# Minibinder substitutions against an SMI1/KNR4 family protein

Target, an SMI1/KNR4 family protein from Micromonosporaceae: MNQYVERLARMVPPPARLSAPPNWPAVERSLGFALPGDYKDLVDRYGPGRFDDFLAVLAPGHPVPRLDLSRGVAEAADTVRAYASSGEALPAPVDNLTAVALTDNGDTVYWLREPGSAPDRWRVTVNGARDFGEWHLFDGCLAHFLVAVLNREWVVPAFADDFPYPDVAPTFTPYGY

Starting minibinder, 71 residues: MRRSKFEALEALAEVADAEPDGRVPPPVMFKALSAYFNVSAFFPEAISDDLVEKAERLRRVYEELGGSLSR

Folding the sequences together gives this model.
Amino acid sequence: MNQYVERLARMVPPPARLSAPPNWPAVERSLGFALPGDYKDLVDRYGPGRFDDFLAVLAPGHPVPRLDLSRGVAEAADTVRAYASSGEALPAPVDNLTAVALTDNGDTVYWLREPGSAPDRWRVTVNGARDFGEWHLFDGCLAHFLVAVLNREWVVPAFADDFPYPDVAPTFTPYGY
Amino acid sequence: MRRSKFEALEALAEVADAEPDGRVPPPVMFKALSAYFNVSAFFPEAISDDLVEKAERLRRVYEELGGSLSR
Repeated sequence: MNQYVERLARMVPPPARLSAPPNWPAVERSLGFALPGDYKDLVDRYGPGRFDDFLAVLAPGHPVPRLDLSRGVAEAADTVRAYASSGEALPAPVDNLTAVALTDNGDTVYWLREPGSAPDRWRVTVNGARDFGEWHLFDGCLAHFLVAVLNREWVVPAFADDFPYPDVAPTFTPYGY
Repeated sequence: MRRSKFEALEALAEVADAEPDGRVPPPVMFKALSAYFNVSAFFPEAISDDLVEKAERLRRVYEELGGSLSR
């Protein structure tokens, strides 16, 4: 189990009941690339849902199309291509920016898939719904990013100023239960 | 309920109101519309008739400029 997923689970209790974990080899074959171990552990432990009623991690087979990993990745890539076509600077080529989470306000969290980097070393960057050519890099994996944001150790300028909720422990709300 | 979850709706309204002045670049229109449709899919009860009208007007302008919201 990834160390940050373990820490996240202590901070934000996962659901008591989960559906079967994804068939990760099949998911990876369909995507055409391997996924980070922290992401797989995160999805296995929590399933589809929202952190603190705001941030949803994309999951394989999610019933909401924009939150389904395969479809959400493709839709976000089209969005980033539109930004590039408009002449906006990107922090990396479109193919190296892979969406992994969305906020209720339309902010998008991406893996930065740097050439030559193994999936476990991919860092995370955020483009806010109202950002123009600004990308907020976090120097760590997705699970580390979630711990840092939910513990208020790192502030994403693009995120809502009341996320995470002040003065209460963050929660996870499963989708469909 | 989180007050800030309506920021995408407020941003759409602001962008739509500013668009007739000719100061809204297409990527700004795209981001506002994309965030609006995402919120409206999850929280349709938060969408006023006025906001629907603004979103449809902005969408038409964006598409007239050669933009696309669907693939």

The target site includes an acidic patch around Asp52 and Asp162, lined by Phe54, Phe163 and Tyr165, which receives the binder's N-terminal loop. The binder's first helix passes target Asn105 and Arg130. Its second helix runs from target Tyr83 and Ser86 toward Arg66 and Leu67.

All structures and outcomes here are computed rather than measured, with effects on binding inferred from scoring the interfaces of predicted complexes. Each trial alters the incumbent, the best design so far, and is compared with it. Substitutions always refer to the binder.

## The N-terminal loop and the helices beside it

Trial 1 combines Arg3Val and Pro27Val, and ranks lower than the starting design. In the incumbent, binder Arg3 hydrogen-bonds through its backbone to target Asp162, while Pro27 in the binder's second helix rests against target Ser86. The variant cannot be placed reliably, so its contacts are unknown and neither valine can be singled out.

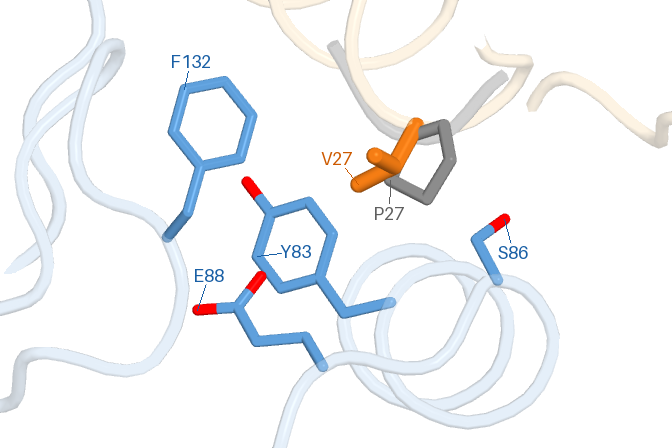
Pro27Val near target Tyr83, Ser86 and Phe132, with the old side chain gray, the new one orange and target residues blue. Here and below, any dashes link polar atoms that lie close in one sampled model; a bond that most other predictions lack is treated as absent in the text.

Trial 2, Ser4Met, is inferior by the score. This loop serine hydrogen-bonds to target Asp162, touches Ala160 and uses its backbone to bond to Asn105. Methionine is longer and has no hydroxyl, which may suit this polar spot poorly, although the predicted complex is too uncertain to confirm it.

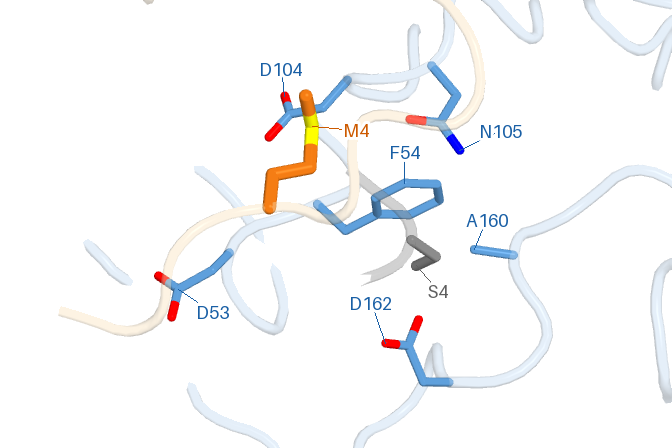
Ser4Met laid onto the earlier design's pose, near target Asn105, Ala160 and Asp162.

Trial 3 pairs Asn38Arg with Ser70Pro and ranks about level, so neither is kept. Asn38, on the binder's second helix, only grazes the target, whereas arginine lies against target Arg66 and hydrogen-bonds to the backbone of Gly106. Binder position 70 has no stable contact as either residue. The first helix gains contact with target Asp104 and Asn105, but binder Phe30 loses target Thr79, so gains and losses may cancel.

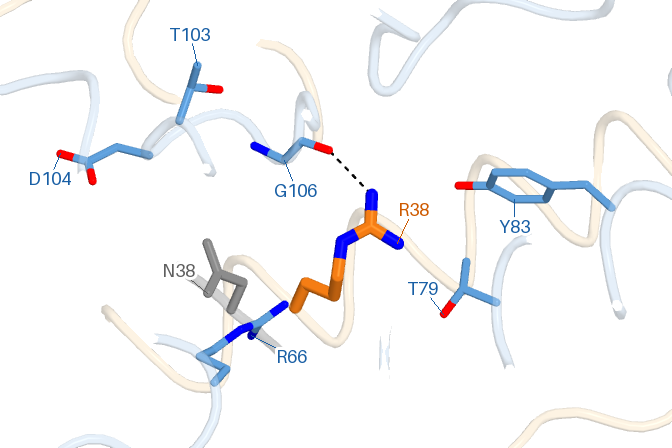
Asn38Arg among target Arg66, Tyr83, Asp104 and Gly106.

In trial 4, Glu7Phe with Phe42Tyr ranks lower. Glu7, on the binder's first helix, hydrogen-bonds to target Asn105 but sits near the like charge of Asp161. Phe42, on its second helix, meets target Arg50, Val64 and Leu67. The substitutions remove the carboxylate and add a hydroxyl to a ring with partly nonpolar neighbours. Either could be costly, and no dependable pose emerges to distinguish them.

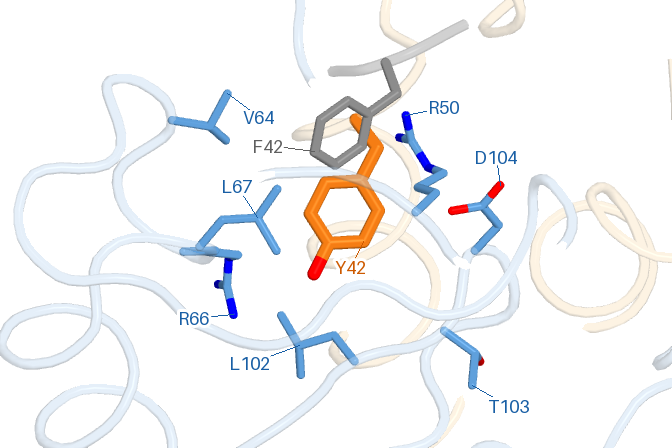
Phe42Tyr beside target Arg50, Val64, Leu67 and Leu102.

Trial 5 makes Arg3Leu alone, which is inferior by the score and leaves the binder's placement uncertain. The arginine's bond to target Asp162 comes from its backbone, which leucine shares, so that contact does not explain the result. Both hydrophobic replacements at this position occur in lower-ranked designs, suggesting that positive charge is useful near target Asp161 and Asp162.

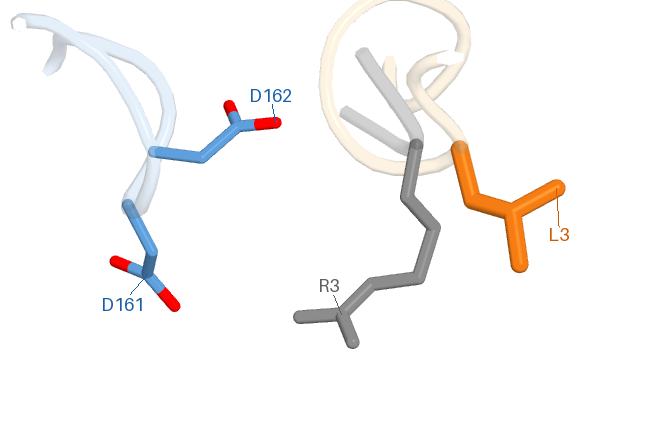
Arg3Leu next to target Asp161 and Asp162.

With Arg2His and Ser4Pro, trial 6 ranks lower. Binder Arg2 forms salt bridges with target Asp52 and Asp162, hydrogen-bonds to their backbones and nestles against Phe54, Phe163 and Tyr165. Histidine is shorter and mostly neutral, while proline removes the serine hydroxyl and restricts the loop. Both changes could disturb this network, but the variant has no trustworthy model to inspect.

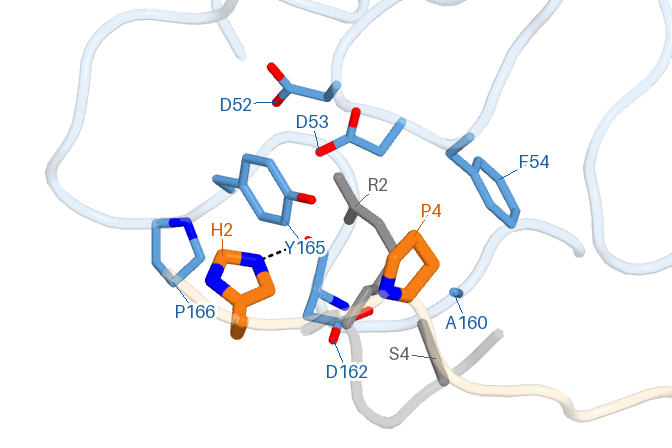
Arg2His and Ser4Pro with target Asp52, Phe54, Asp162 and Tyr165.

Trial 7 introduces Ala8Arg and Pro27Ala, and the result is inferior by the score. Ala8, on the binder's first helix, sits against target Asn105, where arginine may be too large. Alanine at binder position 27 removes the ring that meets target Ser86. The new arrangement is unresolved, as is each substitution's share of the loss.

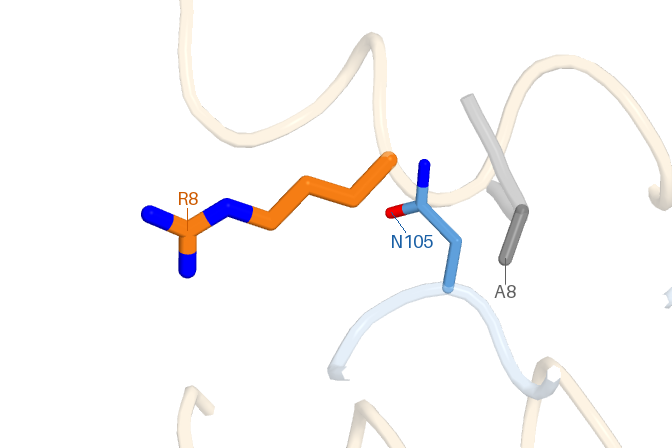
Ala8Arg laid onto the earlier design's pose, beside target Asn105.

Trial 8, Ser4His with Phe42His, is comparable by the score and is not carried forward. Like the serine, binder His4 contacts target Ala160 and Asp162, but it also reaches Phe54, Phe163, Tyr165 and the backbone of Asp52. Binder Arg2 loses its bonds to target Asp52 and its contact with Phe54, so the histidine seems partly to replace it. Binder His42 holds none of the phenylalanine's contacts steadily, while binder Glu10 gains a salt bridge to target Arg130. Position 4 can evidently accept a larger polar residue, at least in this pairing.

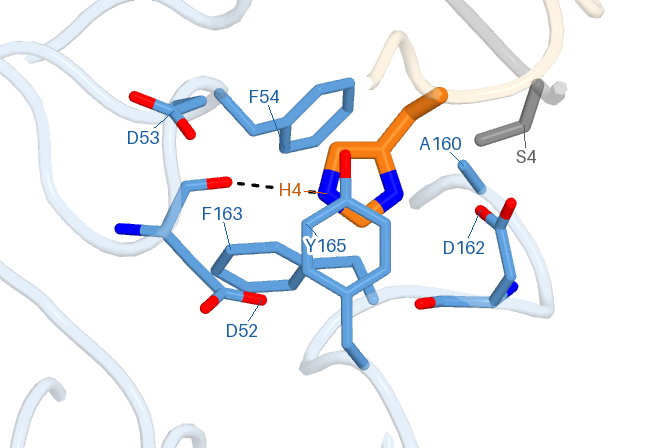
Ser4His among target Asp52, Phe54, Asp162 and Tyr165.

Ala8Leu, in trial 9, ranks lower. A branched side chain replaces the methyl group that touches target Asn105, and the prediction no longer settles on a clear binding mode. Limited room is a plausible reason, and would also fit the arginine variant in trial 7.

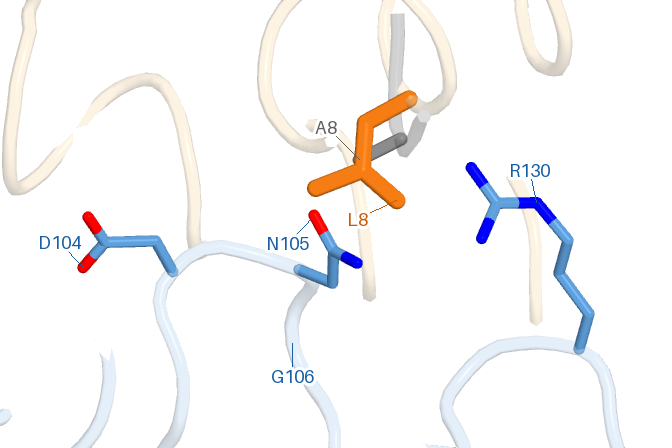
Ala8Leu near target Asp104, Asn105, Gly106 and Arg130.

Trial 10 combines Met1Tyr with Ala8Leu and is inferior by the score to the incumbent, still the starting design. Binder Met1 only brushes target Tyr165, and neither new side chain can be located with confidence. An aromatic first residue does not rescue the replacement of alanine beside target Asn105.

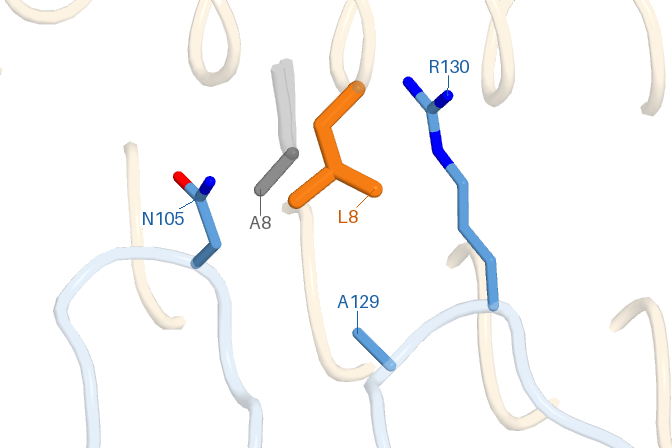
Ala8Leu with target Asn105, Ala129 and Arg130.

## The second helix and the C-terminal loop

Trial 11, Asn38Gln with Phe42Leu, ranks about the same, and the incumbent stays. Glutamine reaches farther than asparagine, hydrogen-bonding to target Arg66 and touching Leu102 and Gly106. Leucine keeps only target Leu67 from the phenylalanine's partners, while binder Phe43 picks up target Arg50. Binder Arg3 and Glu7 also gain contacts, but binder Arg2 loses target Phe54 and its salt bridge to Asp162, which may offset the gains.

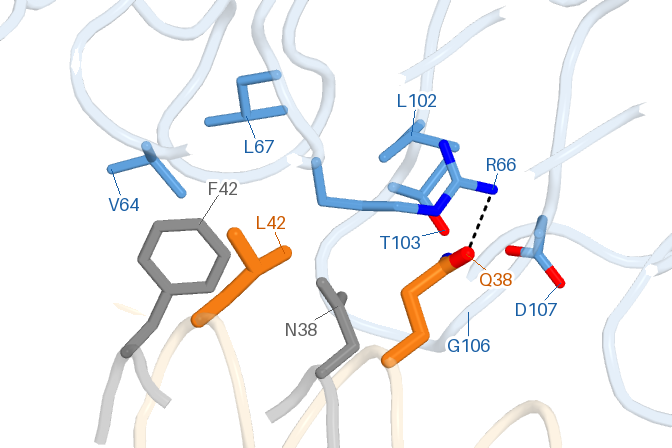
Asn38Gln and Phe42Leu near target Arg66, Leu67, Leu102 and Gly106.

Trial 12 combines Phe30Leu and Asn38Arg, ranks far higher and becomes the incumbent. Both positions lie on the second helix. Where phenylalanine meets target Thr79 and Tyr83, leucine meets Ala82 and Tyr83, a suitable surface for an aliphatic side chain. Arginine replaces the asparagine's marginal contacts by lying along target Arg66 and Gly106 and hydrogen-bonding to the Gly106 backbone. Binder Ser70 also comes against target Asp78.

Asn38Arg gives no net gain in trial 3, where binder Phe30 is present, so the smaller leucine may let the helix sit in a way that benefits from the arginine. Phe30Leu is not tested alone, however, and the credit belongs to the pair.

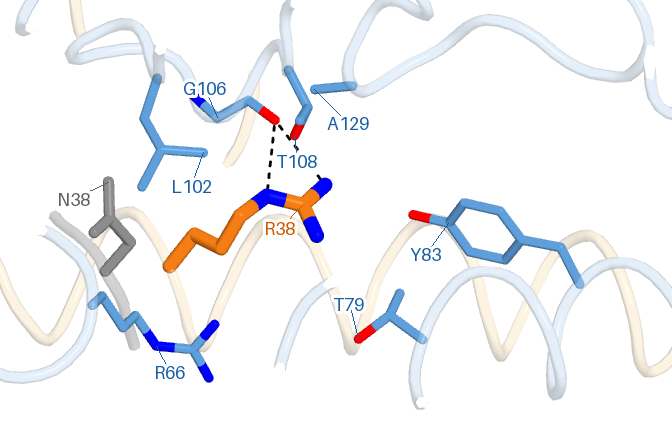
Asn38Arg with target Arg66, Tyr83, Leu102 and Gly106.

In trial 13, Ser70Pro leaves the ranking essentially unchanged and is not retained. The serine in the C-terminal loop touches target Asp78, and the proline ring extends that contact to Thr79 and Ala82. Binder Glu14 also gains a salt bridge to target Arg130. These additions bring no evident gain in predicted binding, for reasons the contacts do not reveal.

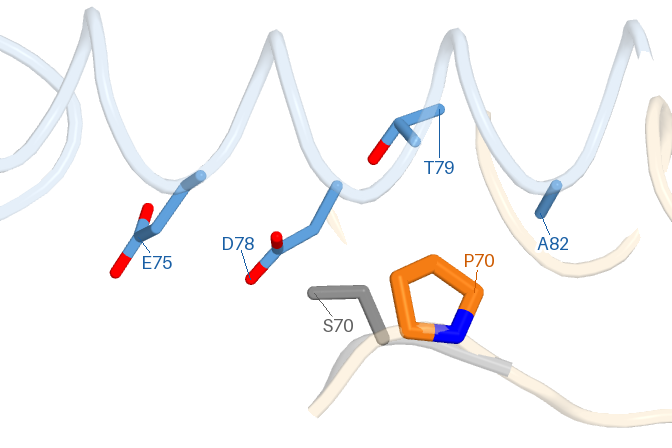
Ser70Pro beside target Glu75, Asp78, Thr79 and Ala82.

Trial 14 makes Arg38Gly, which is far inferior by the score. The hydrogen bond and packing with target Gly106 disappear, and only a faint contact with Arg66 remains. This single substitution shows that the incumbent's ranking depends heavily on the arginine. Lost reach is a likely cause, and glycine's tendency to destabilize helices may add to it.

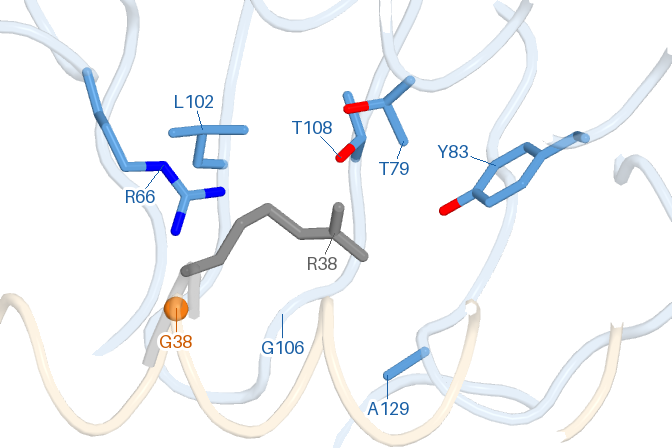
Arg38Gly among target Arg66, Tyr83, Leu102 and Gly106.

Trial 15 pairs Arg38Tyr with Ser68Glu and ranks lower. Tyrosine covers target Arg66, Leu102, Asp104 and Gly106, but lacks the arginine's hydrogen bond to the Gly106 backbone. Binder position 68, in the C-terminal loop, only skims target Ala82 before and after. The comparison suggests that bulk cannot replace the arginine's polar interaction, though the added glutamate charge could also contribute.

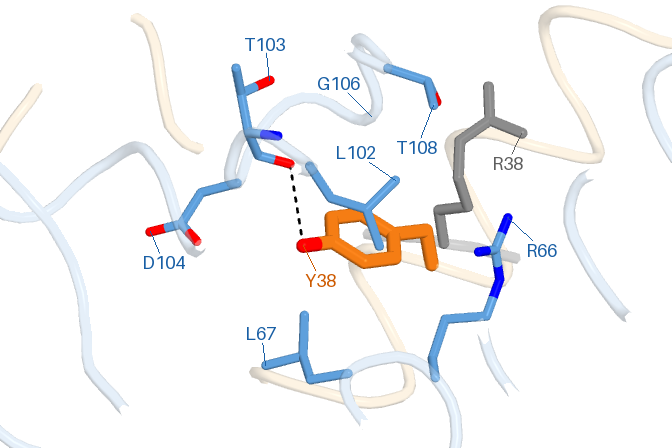
Arg38Tyr near target Arg66, Leu102, Asp104 and Gly106.

Trial 16, Phe42Leu, is superior by the score and is carried forward. In the incumbent, the phenylalanine contacts target Leu67 and Leu102, and leucine retains only Leu67. Binder Arg2 gains a hydrogen bond to target Tyr165, while binder Arg38 loses its packing against target Arg66. These changes do not clearly explain the improvement. A smaller hydrophobic residue may ease the helix's fit, but the level result with Asn38Gln in trial 11 suggests that any benefit depends on its neighbours.

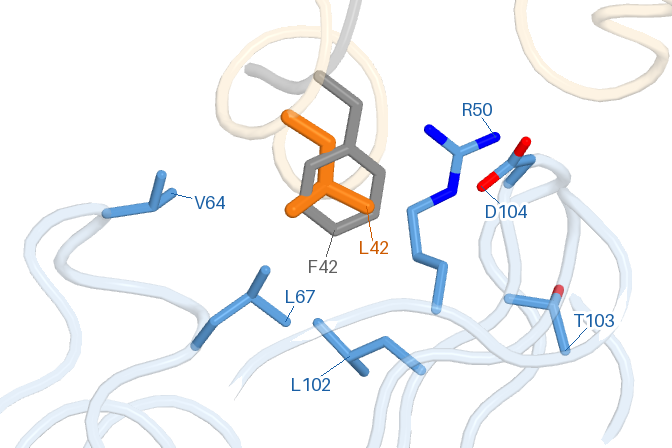
Phe42Leu beside target Arg50, Val64, Leu67 and Leu102.

## The whole interface

The best design carries Phe30Leu, Asn38Arg and Phe42Leu. It ranks far higher than the start, and its interface is predicted with confidence.

Final sequence: MRRSKFEALEALAEVADAEPDGRVPPPVMLKALSAYFRVSALFPEAISDDLVEKAERLRRVYEELGGSLSR

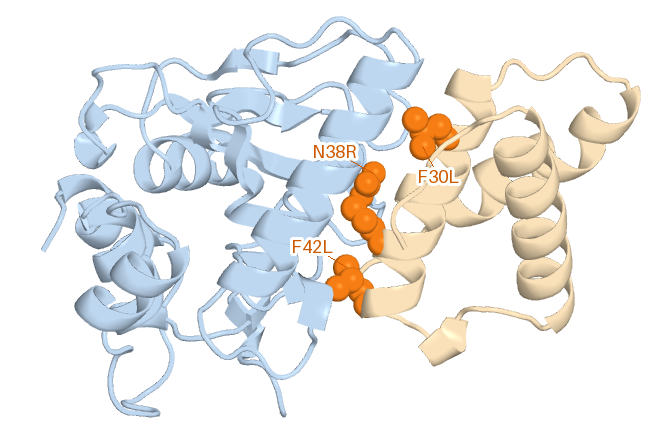
The final complex, with the target pale blue, the binder pale orange and side chains that differ from the start as orange spheres.

At the target's acidic patch, the predictions favor a basic N-terminal loop. In the final model, binder Arg2 bridges target Asp52 and Asp162, and binder Arg3 pairs with target Asp161. Nearby, they favor a polar residue at binder position 4 and a small one at position 8.

Along the second helix, they favor arginine at position 38, where it hydrogen-bonds to target Tyr83 and the Gly106 backbone. It is best accompanied by medium-sized aliphatic residues: binder Leu30 against target Ala82 and Tyr83, and binder Leu42 against target Leu67. Binder Pro27 meets target Ser86 and Phe132, and binder Lys31 bonds to target Glu88, Asn127 and Asp131, although no trial isolates either residue's contribution.

The predictions disfavor leucine at binder positions 3 and 8, methionine at 4 and especially glycine at 38. Paired substitutions give weaker grounds to avoid replacing binder Arg2 or Pro27, or putting tyrosine at 38. Overall, they favor a helix with a long hydrogen-bond donor between compact hydrophobic side chains, and extra contact alone does not reliably raise a design's rank.